# Substitutions in a nanobody designed against a bacterial NUDIX hydrolase

Target, a bacterial NUDIX hydrolase: MAADHDPGALILAAGGIIEKASATGPLVALVFREGHNNQWSLPKGKQDPGETLLETACREVEEETGCRVRLTGFGGVTHYYHGRLPKVVLYWRMALVEDGNFTPSDEVQAVSWLPPAKAAARVAHEDERQLLCKIYKLKAQG

Starting nanobody (numbered sequentially, as is the target): DVQLQESGGGLVQAGGSLRLSCAASGSLSSFKNVGWWRQAPGKEREFVARIFRSGSITLADSVKGRFTISIDSAENTLALQMNRLKPEDTAVYYCFARNSDLYWGQGTQVTVSS

Backbone model:
Amino acid sequence: MAADHDPGALILAAGGIIEKASATGPLVALVFREGHNNQWSLPKGKQDPGETLLETACREVEEETGCRVRLTGFGGVTHYYHGRLPKVVLYWRMALVEDGNFTPSDEVQAVSWLPPAKAAARVAHEDERQLLCKIYKLKAQG
Amino acid sequence: DVQLQESGGGLVQAGGSLRLSCAASGSLSSFKNVGWWRQAPGKEREFVARIFRSGSITLADSVKGRFTISIDSAENTLALQMNRLKPEDTAVYYCFARNSDLYWGQGTQVTVSS
Repeated sequence: MAADHDPGALILAAGGIIEKASATGPLVALVFREGHNNQWSLPKGKQDPGETLLETACREVEEETGCRVRLTGFGGVTHYYHGRLPKVVLYWRMALVEDGNFTPSDEVQAVSWLPPAKAAARVAHEDERQLLCKIYKLKAQG
Repeated sequence: DVQLQESGGGLVQAGGSLRLSCAASGSLSSFKNVGWWRQAPGKEREFVARIFRSGSITLADSVKGRFTISIDSAENTLALQMNRLKPEDTAVYYCFARNSDLYWGQGTQVTVSS
């Protein structure tokens, strides 16, 4: 409620790095956000009141991709500024249990499954790229 | 603004059943997800169940196998069928609906006596 006037304020969010198996290796899910300058990103969203960050991650993944998932571990953390507030996002690694019936929403207009290297190249946020590179042991790109 | 109104709460003996309903002023199918939370006296609010727009359902571990959540699209109502009720299920149950904002009903009391 008073976060805008609190110098210690930050946005807490959580999301998932969802893997599915394919004939050529793992694929990772990205979501397309028209309302965020037409960006691809990992599925994620802000914590709701009363949620743990793990609960936020699971809810946001299902909301944004329609997929049922199983947690497999902690993926890591990204941070950047969202407007004037720092935003911290915790990501859990997840295995796909059941492909979702994806339906576009006001937040997410498309889902794409990509090999990790292509996913890392496509995400708009540098911190998400670095996170994927670390998890999948990809070559650094600048 | 979205208006949510719960009904169906009451007193029931352990092992019994109740069905809660939530009426909404806007189409329930248009939200990212809808569901139920509950709060027992002196405790934090606890997630119970939700339905995502995809049709996928999530239940808290404490209620799996006993509670069922559903939407009646024709009546635009969200329901929570609660079976094999335990005294630990005693709480105020809140309907919620989520899009860019999170909307809550006023709550309905469920009391399970032993």

All structures and outcomes below were predicted computationally, and none was tested experimentally.

## Ser54Thr + Arg98His

Ser54Thr + Arg98His gave a large predicted loss relative to the starting nanobody. In CDR3, Arg98 had formed salt bridges with target Asp48, Glu60 and Glu63, whereas Ser54 in CDR2 had only grazed the target. The design could not be placed reliably, perhaps because a short, mostly neutral histidine could not serve that acidic cluster.

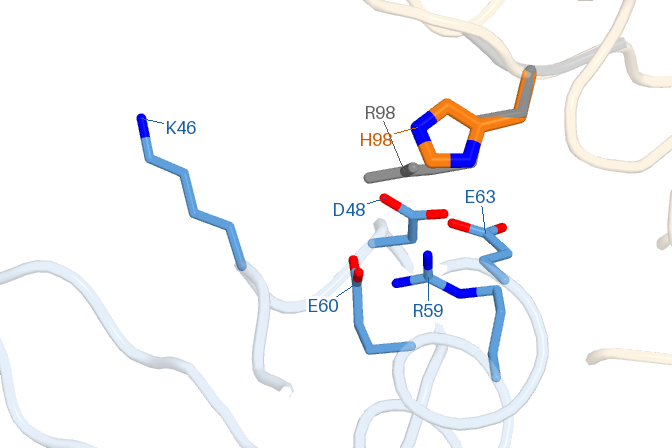
Arg98His is shown near target Asp48, Glu60 and Glu63, with the old side chain gray, the new one orange and target residues blue. Here and below, any dashes link polar atoms that lie close in one sampled model; a bond that most other predictions lack is treated as absent in the text.

## Arg53Lys + Arg98Ile

Predicted affinity fell sharply with Arg53Lys + Arg98Ile, and no dependable binding mode emerged. Arg53 in CDR2 had only brushed target Pro104 and Ser105, so the likelier cause was isoleucine's inability to replace the salt bridges of Arg98.

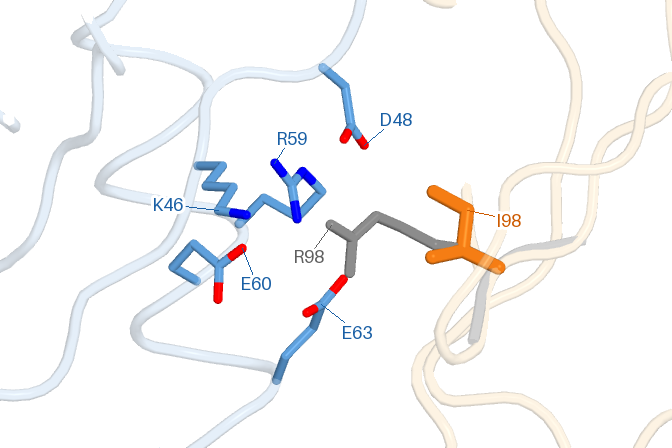
Arg98Ile is overlaid on the earlier pose, near target Asp48, Glu60 and Glu63.

## Arg50Asp + Arg98Lys

Arg50Asp + Arg98Lys was expected to reduce affinity greatly. Arg50 in CDR2 had rested against target Arg59 despite their like charges. Aspartate offered a complementary charge and lysine kept position 98 positive, yet the binder's placement became uncertain, suggesting that arginine's shape mattered at one or both sites.

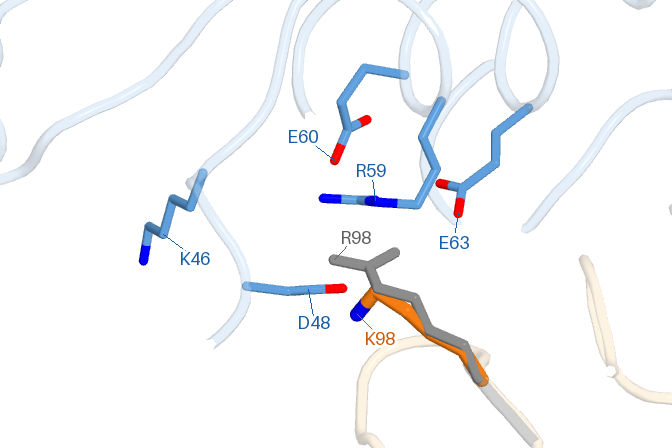
Arg98Lys is overlaid on the earlier pose, near target Asp48, Glu60 and Glu63.

## Phe52Tyr + Ser56Phe

Phe52Tyr + Ser56Phe produced a large predicted gain and became the working design. Within CDR2, Tyr52 packed against target Arg59, Glu62 and Glu63, as phenylalanine had. Phe56 traded serine's hydrogen bond to target Glu62 for packing across Gly66, Cys67, Arg68, Glu98 and Gly100. Binder Ile57 and Thr58 also gained hydrogen bonds to target Arg68, and Ser54 settled against target Gly66. A flat ring plausibly suited this glycine-containing surface, although neither substitution was tested alone.

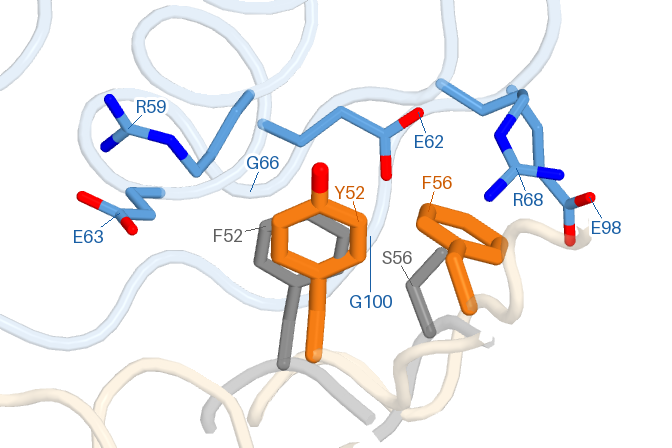
Phe52Tyr + Ser56Phe is shown with target Arg59, Glu62, Gly66 and Arg68.

## Lys32Arg + Ser100Asp

A large predicted loss followed Lys32Arg + Ser100Asp. Lys32 in CDR1 had contacted target Glu63 and formed a salt bridge with target Asp106, which Ser100 in CDR3 touched lightly. No reliable complex was obtained, but the new aspartate may have been repelled by Asp106, or the bulkier arginine may have fitted poorly.

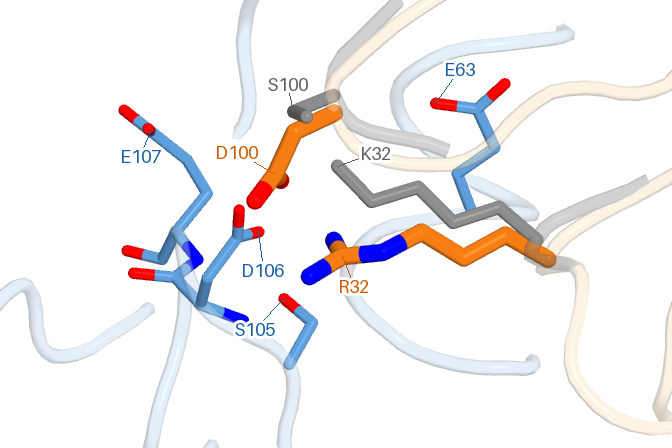
Lys32Arg + Ser100Asp is overlaid on the earlier pose, near target Glu63, Asp106 and Glu107.

## Tyr52Phe + Phe56Asn

With Tyr52Phe + Phe56Asn, predicted affinity fell. Position 52 kept its packing partners. Asn56 hydrogen-bonded to target Glu62 and the Gly66 backbone but no longer reached Cys67, Glu98 or Gly100, and binder Ile57 and Thr58 lost their bonds to target Arg68. The new polar contacts apparently did not compensate for the ring.

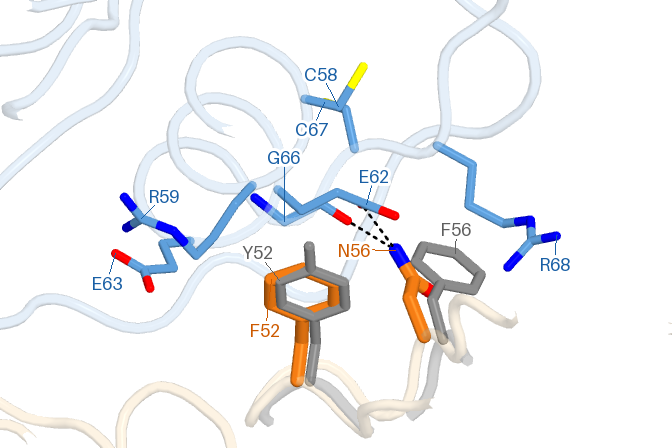
Tyr52Phe + Phe56Asn is shown with target Arg59, Glu62, Gly66 and Arg68.

## Ser100Asn + Leu102Arg

Ser100Asn + Leu102Arg left predicted affinity essentially unchanged and was not retained. Asn100 stayed at the margin, near target Asp106 and Glu107. Where Leu102 in CDR3 had skimmed target Asp48, arginine formed a salt bridge with it and also contacted Pro49. Binder Arg53 gained a hydrogen bond to the target Thr103 backbone. These added contacts did not explain the neutral result.

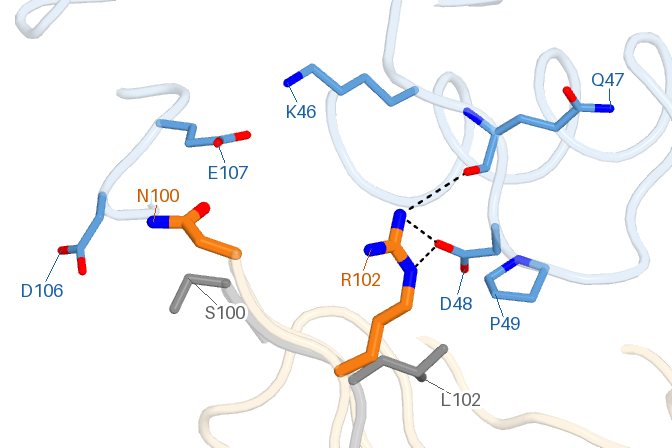
Ser100Asn + Leu102Arg is shown with target Asp48, Pro49, Asp106 and Glu107.

## Asn33Gly + Ser54His

Asn33Gly + Ser54His was expected to reduce affinity severely, and its binding mode was unresolved. Glycine removed the CDR1 side chain that had hydrogen-bonded to target Glu63, while histidine may have been too large where Ser54 had met target Gly66.

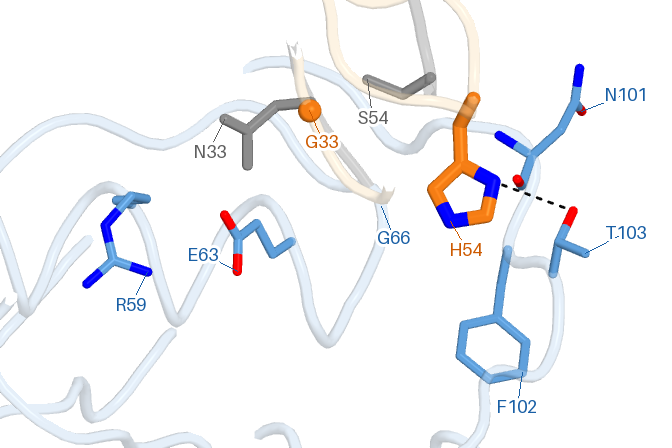
Asn33Gly + Ser54His is shown with target Glu63, Gly66 and Asn101.

## Asn33Ser + Arg50Lys

Predicted affinity fell steeply for Asn33Ser + Arg50Lys, which had no well-defined placement. Asn33 had bonded to target Glu63, and Arg50 had lain against target Arg59 while forming a salt bridge with Glu51. Both replacements were conservative but shorter, and either could have disturbed these contacts.

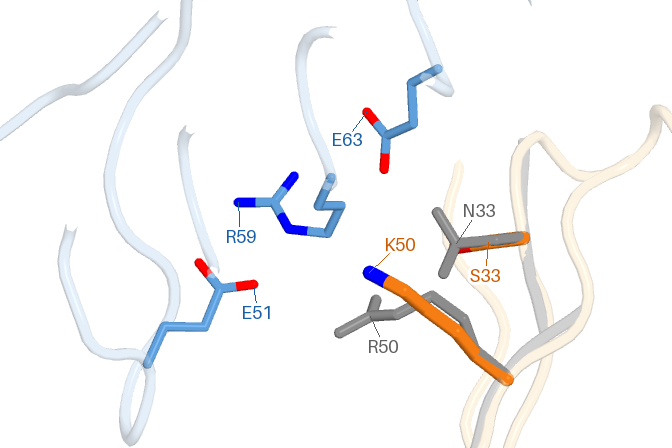
Asn33Ser + Arg50Lys is overlaid on the earlier pose, near target Glu51, Arg59 and Glu63.

## Ile57Thr + Thr58Asp

Ile57Thr + Thr58Asp was expected to enhance affinity and was carried into the working design. In CDR2, position 57 kept its backbone hydrogen bond to target Arg68, while Asp58 replaced threonine's hydrogen bond to that arginine with a salt bridge. Charge pairing was a plausible source of the gain, though Thr57 may have contributed.

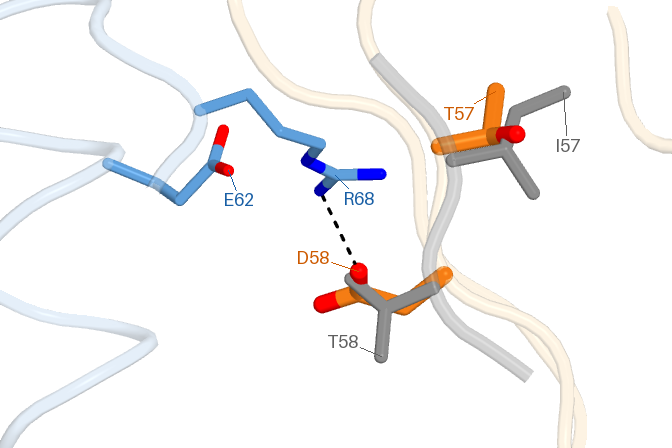
Ile57Thr + Thr58Asp is shown with target Glu62 and Arg68.

## Arg53Tyr + Ser54Thr

Predicted affinity rose with Arg53Tyr + Ser54Thr, and both substitutions joined the working design. Arg53 had contacted target Thr103 and bonded to the Pro104 backbone. Tyr53 instead hydrogen-bonded to the backbone of target Glu63 and Gly66 and packed against Glu63, Phe102 and Thr103. Thr54 preserved serine's contact with target Gly66. A ring bearing a hydroxyl seemed suited to this junction of helix and loop, although its effect was not isolated.

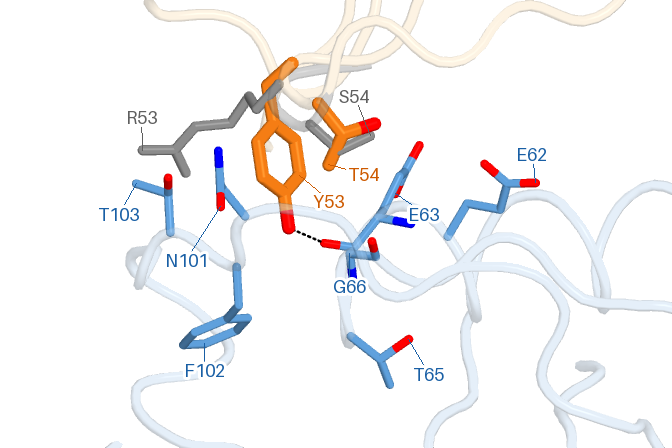
Arg53Tyr + Ser54Thr is shown with target Glu63, Gly66, Phe102 and Thr103.

## Asn33Ser + Phe56Arg

Asn33Ser + Phe56Arg brought a large predicted loss. Ser33 maintained the hydrogen bond to target Glu63. Arg56 formed a salt bridge with target Glu62 but gave up the ring's packing against Cys67, Glu98 and Gly100. Although some contacts appeared elsewhere, binder Arg98 lost its salt bridge to target Glu60. The lost interactions probably outweighed the new ones.

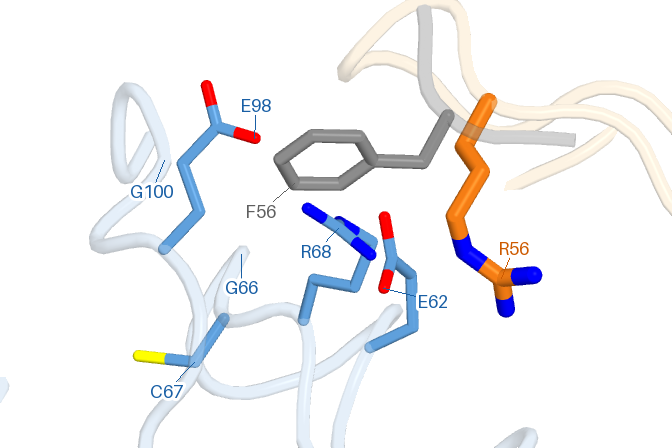
Phe56Arg is shown with target Glu62, Cys67, Arg68, Glu98 and Gly100.

## Lys32Gly + Arg50Pro

For Lys32Gly + Arg50Pro, predicted affinity fell markedly, and the modelled complex was unreliable. Glycine could not reproduce the contact of Lys32 with target Glu63 or its salt bridge, by then with Glu107. Proline removed the side chain lying against target Arg59 and may also have distorted the binder's backbone.

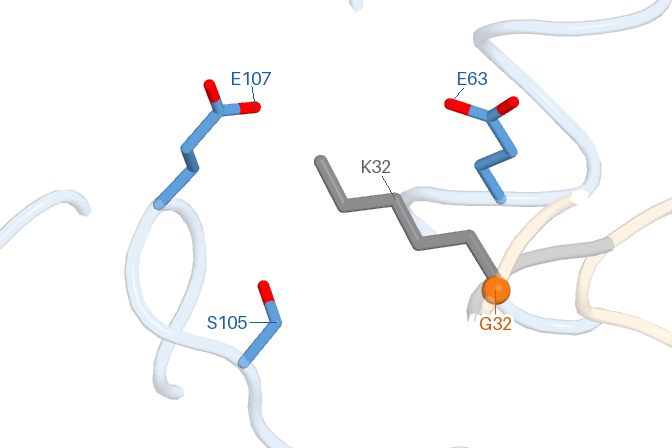
Lys32Gly is overlaid on the earlier pose, near target Glu63, Ser105 and Glu107.

## Tyr52His + Thr57Phe

Tyr52His + Thr57Phe led to a large predicted loss and an uncertain placement. Histidine offered a smaller ring where Tyr52 had covered target Arg59, Glu62 and Glu63. Thr57 had bonded to target Arg68 through its backbone, so its contacts revealed little about the effect of phenylalanine.

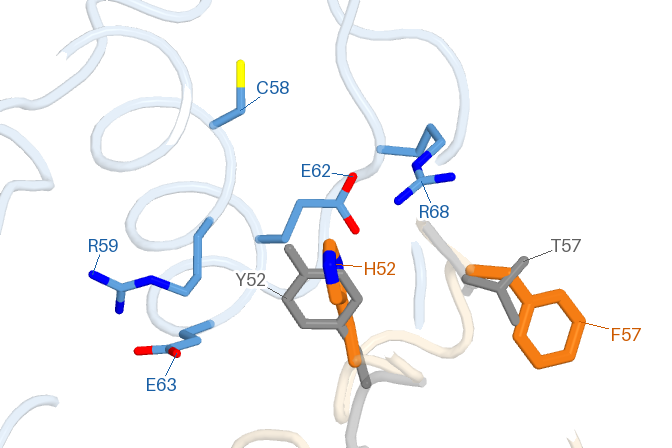
Tyr52His + Thr57Phe is overlaid on the earlier pose, near target Arg59, Glu62, Glu63 and Arg68.

## Arg50Gln + Tyr52Trp

Arg50Gln + Tyr52Trp was expected to reduce affinity drastically and yielded no convincing binding mode. Both original residues had leaned on target Arg59. Tryptophan may have crowded that helix, or glutamine may have lacked the reach of arginine.

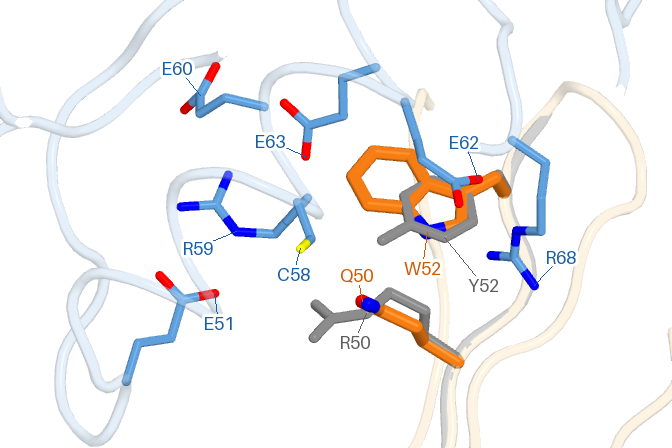
Arg50Gln + Tyr52Trp is overlaid on the earlier pose, near target Glu51, Arg59, Glu62 and Glu63.

## Tyr53Asp + Asp58Val

The predicted loss from Tyr53Asp + Asp58Val was large. Asp53 lost tyrosine's hydrogen bonds and made only faint contact with target Thr103. Val58 removed a like-charge approach to target Glu62 but forfeited the salt bridge with Arg68, and binder Lys32 no longer paired with target Glu107. Both substitutions may therefore have contributed.

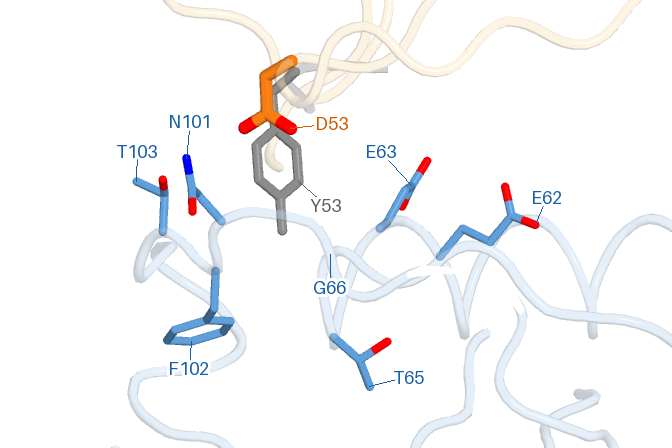
Tyr53Asp is shown with target Glu63, Gly66, Phe102 and Thr103.

## Phe52Tyr + Arg53Tyr + Ser54Thr + Ser56Phe + Ile57Thr + Thr58Asp

The best design combined these CDR2 substitutions, with a confidently modelled interface and a large predicted gain over the start.

Final nanobody: DVQLQESGGGLVQAGGSLRLSCAASGSLSSFKNVGWWRQAPGKEREFVARIYYTGFTDLADSVKGRFTISIDSAENTLALQMNRLKPEDTAVYYCFARNSDLYWGQGTQVTVSS

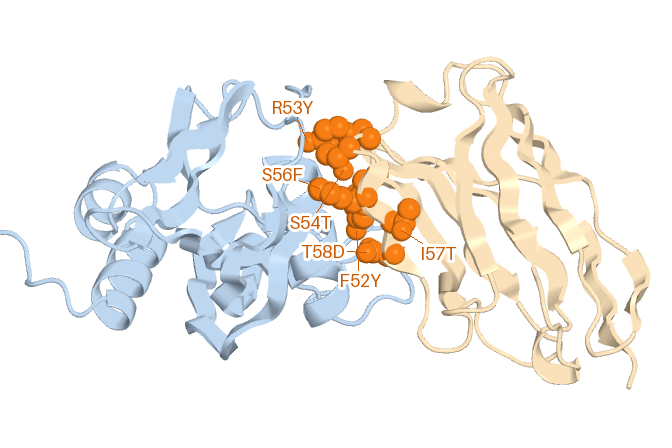
The final complex is shown with the target pale blue, the binder pale orange and the substituted side chains as orange spheres.

The predictions favored a binder that met the target's acidic residues with positive and polar side chains: Arg98 for target Asp48, Glu60 and Glu63, Asn33 for Glu63, and Lys32 for Asp106 or Glu107. In CDR2, they favored tyrosine at 52 against the target helix, tyrosine at 53 against the adjoining backbone and loop, phenylalanine at 56 over target Cys67, Arg68, Glu98 and Gly100, and aspartate at 58 for target Arg68. Threonine was accommodated at 54 and 57.

The predictions disfavored every design that replaced binder Lys32, Asn33, Arg50 or Arg98, even conservatively, and even though Arg50 sat beside a like charge. They also disfavored designs with histidine or tryptophan at 52, aspartate at 53, or a polar residue at 56, and an extra salt bridge from position 102 brought no evident benefit. Because substitutions were always made in pairs, these preferences at individual positions remained inferences.